Side-chain changes in a minibinder for a Corynebacterium acetyltransferase

A lone glutamate is the only acidic residue at the binding site on this target, a GNAT family acetyltransferase from Corynebacterium. It lies on a strand that continues through serine, valine, threonine, alanine and proline, and a 66-residue minibinder lays its third helix against that stretch. All structures here are computed, and each outcome reflects a prediction model's assessment of the interface rather than a measurement.

The target sequence is: MLETLWPPSTLQIRAGGLRIVAITDEHLPHVCTITFADIYGDTIPDHAFTWLFTSTPVAAAQFRWSNRANMSSKKWSLDLAAFNEHTGEFIGAIDLRATNFATTRCISTGSWVLHKHQGRGYGTTIRRAICEYGLVTLGATVMQTVWIAGNHASAAVSAKVGYRVVESVTAPAGPNGTPLPAVLAELRRDDYTPNPDVVITGHTPSLHEFLTGERPGPAPSE

The starting binder is: GPMTFDEAYDILEANPDYTISEAEEVIRYWLLSNGFISDDDEDADDSVRRYLRMMQAFFGFQYKPN

Here is the predicted structure of the unmutated complex.
Amino acid sequence: MLETLWPPSTLQIRAGGLRIVAITDEHLPHVCTITFADIYGDTIPDHAFTWLFTSTPVAAAQFRWSNRANMSSKKWSLDLAAFNEHTGEFIGAIDLRATNFATTRCISTGSWVLHKHQGRGYGTTIRRAICEYGLVTLGATVMQTVWIAGNHASAAVSAKVGYRVVESVTAPAGPNGTPLPAVLAELRRDDYTPNPDVVITGHTPSLHEFLTGERPGPAPSE
Amino acid sequence: GPMTFDEAYDILEANPDYTISEAEEVIRYWLLSNGFISDDDEDADDSVRRYLRMMQAFFGFQYKPN
């Protein structure tokens, strides 16, 4: 039933012991009640996400509902959650965003891993998985991401995945949204080797059209 | 009081028909009103441009060429 109303509900991306799924209401407590310490532990870095200081759980849920409600092939934000495939434990969250994907073929991304799960390669696994989905399954020509210049963990993950820094930008950080130096990085399809260890299921013709605006290929007649 | 980030975001999101320069003016006002830049800063124009580029990359905002 949900899959006929909201095509992302069937998507599963499996890699490295993780199961990544589109966020629905059952997942909201995991992503909407996050405290600062849940991502950063005891030490607040200069590059901390501003929304962790200003968003309430209700506002965070409304944000997630708005993203889901307003999706179209012209503009979408696809919010995903990663779980340990074997224990069911929540690991982290991901967003993929596109505007006019039919022409831009560009997907921007962000992700975070719970502090207690950091240092185990999950960040890299997640980024490799969503790059495979974006570049190979959706047909993006470029994946983009932004991180605050002092966020060495994001820089290390991005380098391992194969992103190249292409531009200096400015992004907000901390409780006041102070603009800090940041980088824009890209991974281009032309530089990417498909990764067969990433297993994608539930990418239906309806989901493909929903995100890309392209008509599905010959549909299964069943 | 100073323009908040949410107010700047809402204006930018609501106005996809802006030119790049018009979008930059919103960001400039937000940065100036919060004291993050000043009129006299040699790099103020670059700061505004870099911030808009981040918002375009992260939020997917697209604006008309000047």
């Amino acid at each position: 039933m949900l899959e006929t109303l909201w095509p992302p509900s069937t998507l599963q991306i499996r890699a490295g012991g993780l199961r990544i799924v589109a966020i629905t209401d059952e997942h909201l407590p995991h992503v909407c009640t996050i405290t600062f310490a849940d991502i950063y532990g005891d030490t607040i870095p200069d590059h901390a996400f501003t929304w962790l200081f200003t968003s309430t759980p209700v506002a965070a849920a409304q944000f997630r509902w708005s993203n889901r409600a307003n999706m179209s092939s012209k503009k979408w934000s696809l919010d995903l959650a990663a779980f340990n495939e074997h224990t069911g434990e929540f690991i982290g969250a991901i967003d993929l965003r596109a505007t006019n994907f039919a022409t831009t073929r560009c997907i921007s991304t962000g992700s975070w891993v719970l502090h207690k799960h950091q240092g185990r390669g999950y960040g890299t696994t997640i980024r490799r998985a969503i790059c495979e989905y974006g570049l190979v399954t959706l047909g993006a020509t470029v994946m983009q991401t932004v991180w605050i210049a002092g966020n060495h963990a994001s820089a290390a993950v991005s380098a391992k995945v194969g992103y190249r820094v292409v531009e200096s930008v400015t992004a907000p950080a901390g409780p006041n949204g102070t603009p800090l130096p940041a980088v824009l990085a890209e991974l281009r399809r032309d530089d990417y080797t498909p990764n067969p260890d990433v297993v994608i299921t539930g990418h239906t013709p309806s989901l493909h059209e929903f995100l890309t605006g392209e008509r599905p290929g010959p549909a299964p007649s069943e | 009081g100073p323009m908040t980030f949410d107010e700047a975001y809402d204006i930018l999101e609501a106005n996809p028909d802006y030119t790049i320069s018009e979008a930059e003016e919103v960001i400039r006002y937000w940065l100036l009103s919060n004291g993050f830049i000043s009129d006299d800063d040699e790099d103020a124009d670059d700061s505004v441009r870099r911030y808009l580029r981040m918002m375009q990359a992260f939020f997917g905002f697209q604006y008309k060429p000047n």

The glutamate is target E167, and it pairs with binder R53. On the same helix, binder R50, Y51 and M54 cover the target from V169 to P172. Each step below mutates the reference, meaning the best design so far, and is compared with it.

Step 1 is F5Y+S47Q. Binder F5, in the first helix, has no consistent target contact, and S47, in the third, only grazes target T170. The pair outperforms the start in silico by a wide margin and becomes the reference. Y5 rests against target T50, P172 and G177, while Q47 still only grazes T170. Elsewhere, binder W30, R53 and F58 gain contacts with target G177, V169 and V146, respectively, and Y51 loses target P179. The tyrosine's new packing is a plausible explanation, but neither mutation is tested alone.

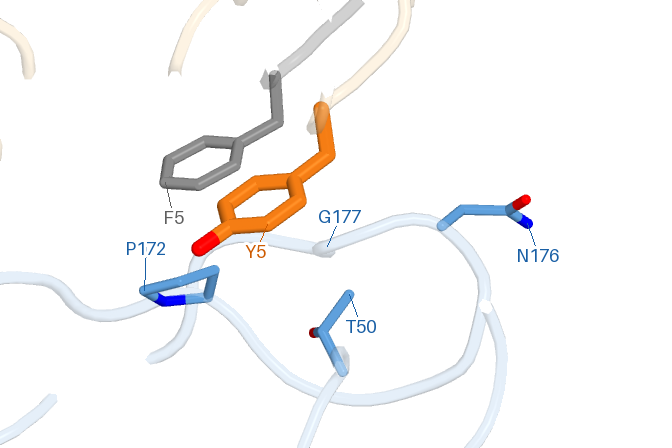
F5Y is shown near target T50, P172 and G177, with the old side chain in gray, the new one in orange and target residues in blue. Here and below, any dashes link polar atoms that lie close in one sampled model; only those that persist from model to model count as bonds in the text.

Step 2, M54N, puts a short amide in place of the third-helix methionine that lies across target V169, T170, A171 and P172. The calculation strongly disfavors it. Asparagine stays against V169 through A171 but misses P172, and binder Y5 and W30 both lose target G177. This spot probably suits a long, nonpolar side chain, since burying an amide costs it hydrogen bonds with water.

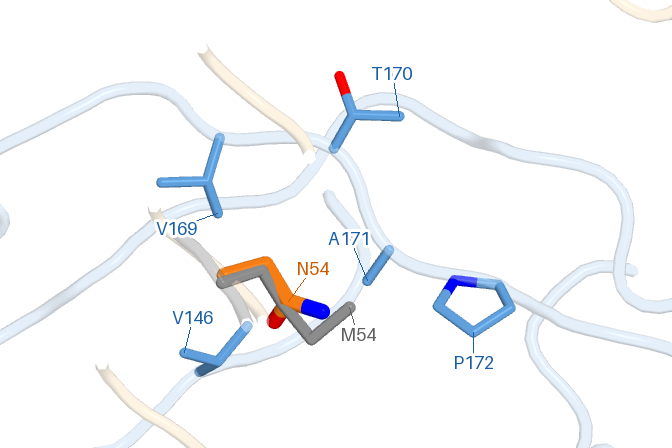
M54N is shown with target V146 and V169 through P172.

Step 3 is R53N. The binder's arginine lies against target E167 and V169 and forms a salt bridge with the glutamate. This mutation is predicted to weaken binding. Asparagine makes a hydrogen bond to E167, but the charge pairing and the packing are gone, which suggests that a neutral hydrogen bond only partly replaces them.

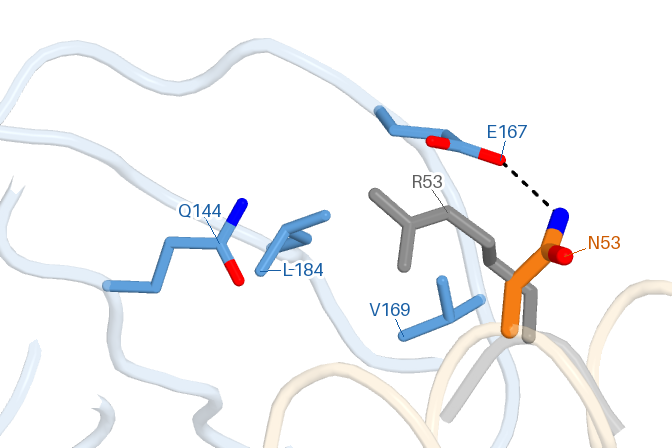
R53N appears beside target Q144, E167, V169 and L184.

In step 4, F36L changes a binder loop residue that leans on target T178 and P179. The variant underperforms the reference in silico. Leucine keeps only P179, and binder Y5 loses target G177, although binder Y5, F58 and F59 all pick up target W51. A flat aromatic ring may cover the threonine and proline better than a branched side chain can.

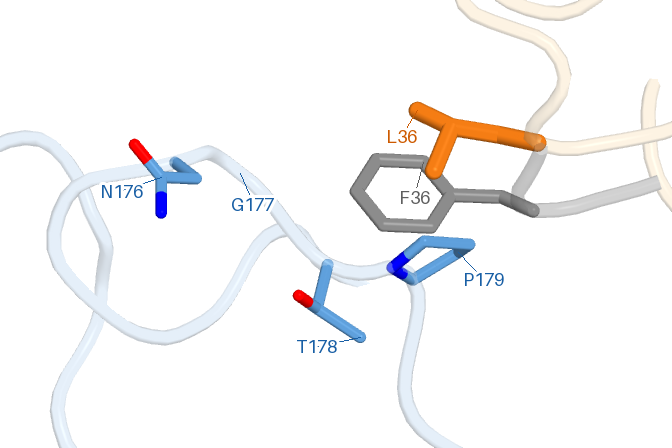
F36L is shown with target N176 through P179.

Step 5 combines Y51L+M54Q in the third helix. Binder Y51 touches target T170 and P172, and M54 spans target V169 through P172. Predicted binding is much weaker, and the model cannot place the binder reliably, so there are no new contacts to read. Removing a ring and adding polarity over the same patch could both hurt, but their shares cannot be separated.

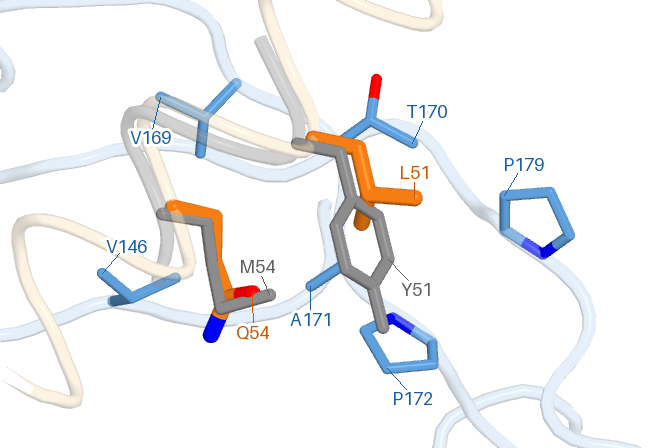
Y51L+M54Q is shown with target V146, V169 through P172, and P179.

Step 6 is Y51R+F58I. Binder Y51 sits on target T170 and P172. Farther along the helix, F58 packs against target R97, G110 and V146, and its backbone hydrogen-bonds to R97 and S108. The pair is heavily disfavored by the calculation and yields no trustworthy bound arrangement. Losing aromatic packing on separate parts of the site is a likely cause, though this step cannot assign it to either mutation.

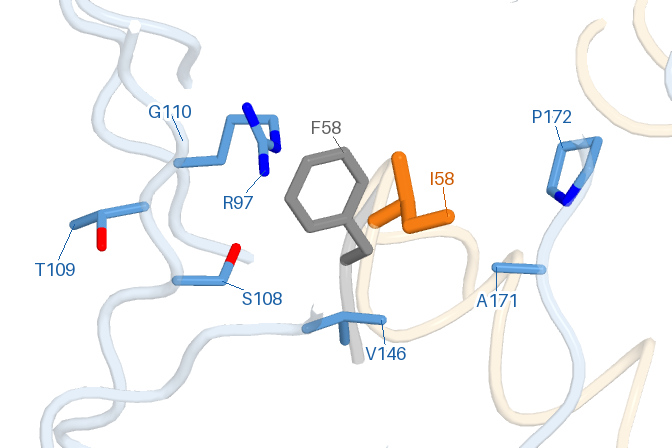
F58I, with the variant overlaid on the earlier design's pose, is shown near target R97, S108, G110 and V146.

Step 7, R53D, reverses the charge of the binder residue that pairs with target E167 and touches V169. It underperforms greatly in silico, and the binder's position becomes uncertain. Aspartate would put a negative charge near the glutamate, and repulsion could explain why it fares worse than the similarly sized, neutral asparagine.

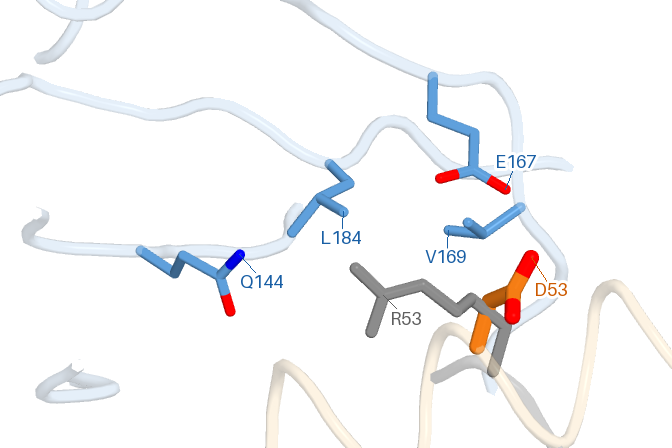
R53D is shown near target E167 and V169.

Step 8 tries R53Y, exchanging the same salt bridge partner of target E167 for an aromatic residue. The mutation is predicted to weaken binding sharply, and no dependable complex emerges. Bulk alone apparently cannot stand in for arginine. Tyrosine lacks the positive charge, and its rigid ring may be harder to accommodate than a small asparagine.

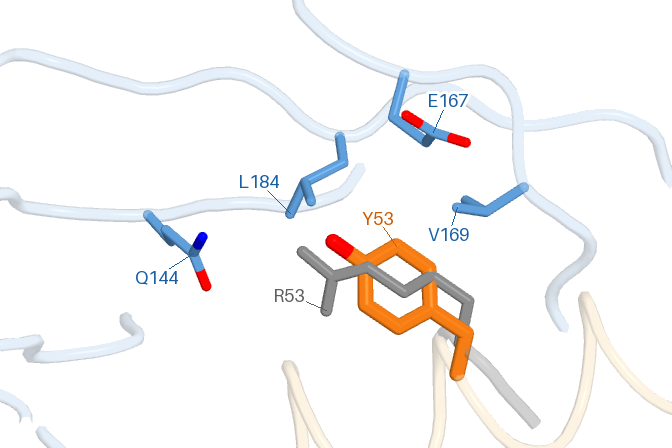
R53Y appears with target Q144, E167, V169 and L184.

In step 9, M54S shortens the binder side chain that covers target V169 through P172. The calculation disfavors it by a large margin. Serine touches target V146, V169 and A171 and hydrogen-bonds to the backbone of T170. New hydrogen bonds also link binder E13 to target K75 and binder Y51 to target T170 and G177. Like asparagine, however, serine misses P172, and the added polar contacts seem unable to make up for the lost nonpolar cover.

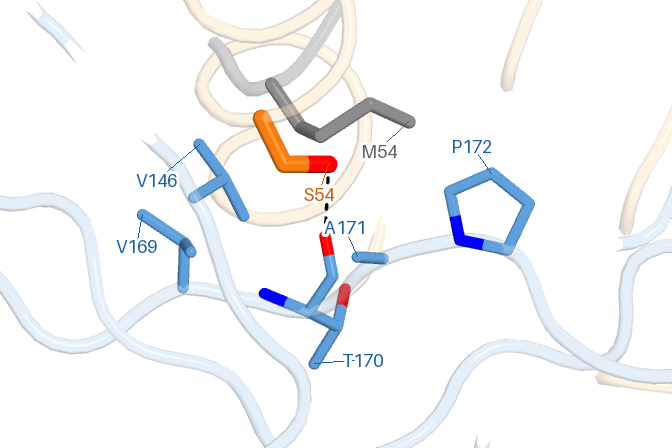
M54S is shown with target V146 and V169 through P172.

Step 10 is F58D, at the binder phenylalanine that meets target R97, G110 and V146 and bonds through its backbone to R97 and S108. Binding is predicted to weaken greatly, with no reliable placement of the binder. Although an aspartate might look like a partner for R97, the result suggests that this patch suits a broad nonpolar ring, which can lie against arginine and valine alike.

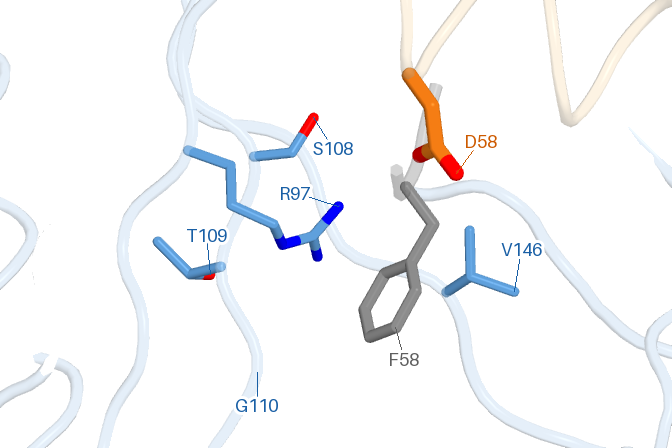
F58D is shown among target R97, S108, T109, G110 and V146.

Step 11 makes Y51R alone, replacing the binder ring that rests on target T170 and P172. The variant severely underperforms in silico, and its docking is unresolved. This mutation is therefore damaging even without F58I. A flexible, charged side chain is probably a poor substitute for a ring against proline.

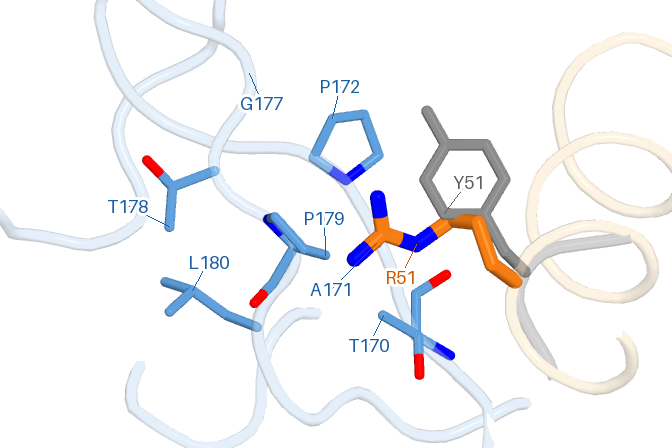
Y51R, with the variant overlaid on the earlier design's pose, is shown near target T170, P172 and P179.

Step 12, M54V, puts a short, branched hydrocarbon where the binder's methionine spans target V169 through P172. It is disfavored by the calculation, though less than asparagine or serine. Valine retains V169, T170 and A171 but also falls short of P172. Taken together, these variants suggest that both nonpolar character and reach matter, and valine supplies only the first.

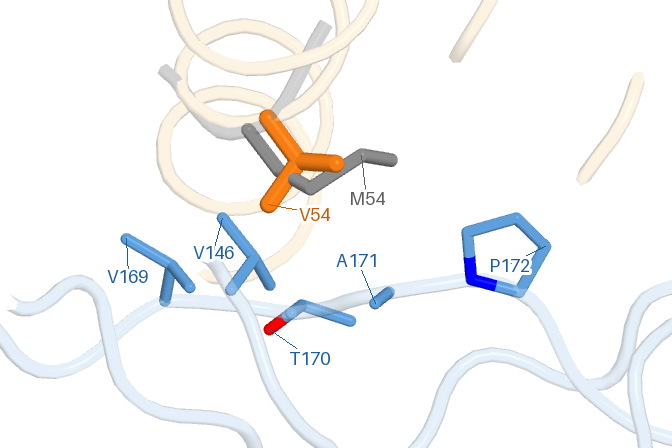
M54V appears with target V146 and V169 through P172.

Step 13 is F36Y+F59L. Binder F36 contacts target T178 and P179 from its loop, while F59, in the third helix, only brushes target K75 and R97. The combination is predicted to weaken binding substantially, and the model settles on no credible complex. Without contacts or either mutation on its own, the cause remains open.

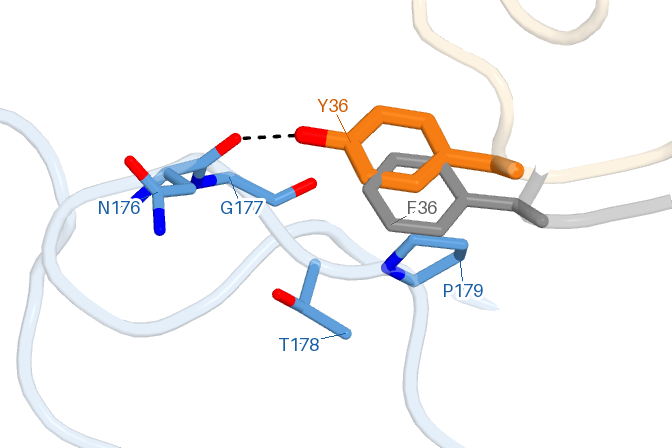
F36Y is shown with target N176 through P179.

Step 14 applies R50K to the reference, which is still the design from step 1. Binder R50, in the third helix, lies against target V169. The mutation is favored by the calculation and is carried forward. Lysine keeps the positive charge and touches target S168 and T170 as well as V169. Its slimmer tip may let it settle more closely along the strand.

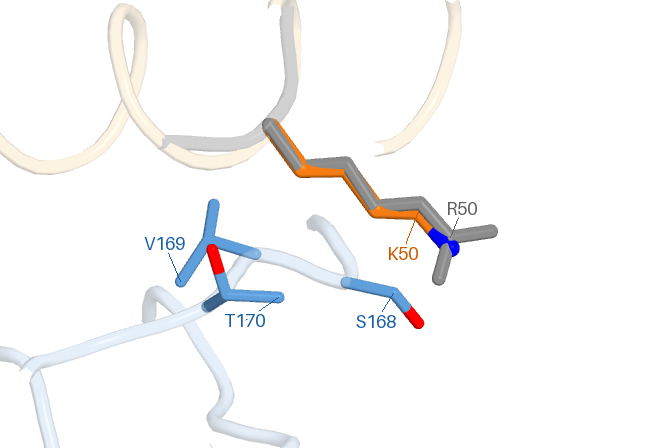
R50K is shown beside target S168, V169 and T170.

Step 15, Y51F, removes the hydroxyl from a binder ring that now touches target T170, P172 and P179, while the residue's backbone hydrogen-bonds to T170. The change is predicted to strengthen binding and joins the reference. Phenylalanine preserves those interactions and adds target A171, and binder D6 gains a hydrogen bond to target T54. The ring appears to be the useful part, and it may fit this largely nonpolar patch better without a polar tip.

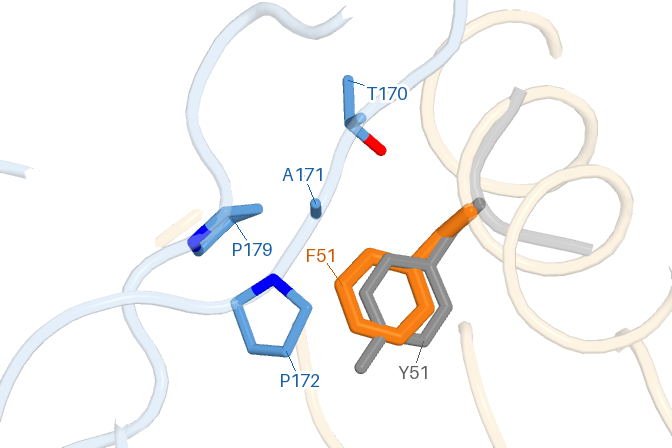
Y51F is shown with target T170, A171, P172 and P179.

Step 16 is A57V. This alanine in the binder's third helix touches target L184 and makes a backbone hydrogen bond to target S108. The variant underperforms the reference in silico. Valine keeps both interactions and adds target Q144, but binder K50 loses its packing against target T170, F51 loses its hydrogen bond to that residue, and F58 loses target V146. The extra bulk may nudge the helix out of place, and valine is also generally less suited to helices than alanine.

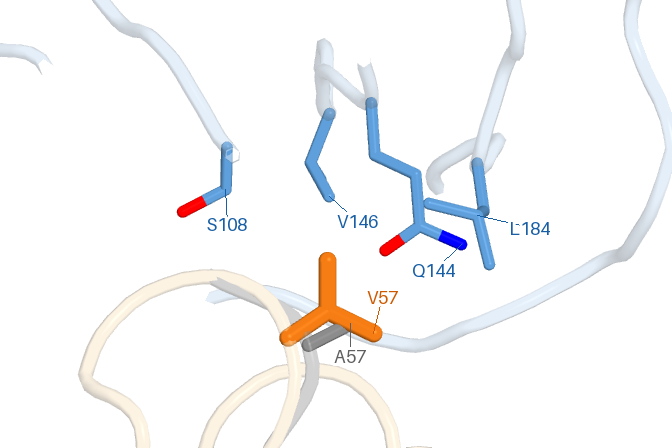
A57V appears near target S108, Q144, V146 and L184.

The best design overall carries F5Y+S47Q+R50K+Y51F. It far outperforms the start in silico, and its interface is predicted with confidence.

Its sequence is: GPMTYDEAYDILEANPDYTISEAEEVIRYWLLSNGFISDDDEDADDQVRKFLRMMQAFFGFQYKPN

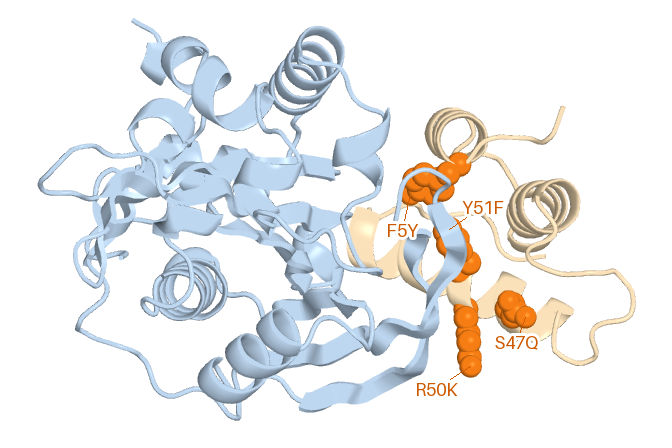
The whole final complex is shown with the target in pale blue, the binder in pale orange and the side chains that differ from the start as orange spheres.

The predictions favor a binder whose third helix carries the interface along target E167 to P172. On that helix they prefer lysine to arginine at position 50, phenylalanine to tyrosine at 51, an arginine at 53 to pair with target E167, and a long, nonpolar methionine at 54 to reach target P172. A small alanine suits position 57, and phenylalanine suits 58, against target R97, G110 and V146. Beyond the helix, they favor phenylalanine at binder position 36, over target T178 and P179. Tyrosine at 5, near target P172 and G177, is also favored, though it is assessed only together with glutamine at 47.

The changes to avoid, by the same predictions, are charged replacements for the binder's rings at 51 and 58, short or polar residues at 54, loss of the positive charge at 53, leucine at 36 and branched bulk at 57. Extra contacts elsewhere are not expected to rescue a design that gives up this close packing.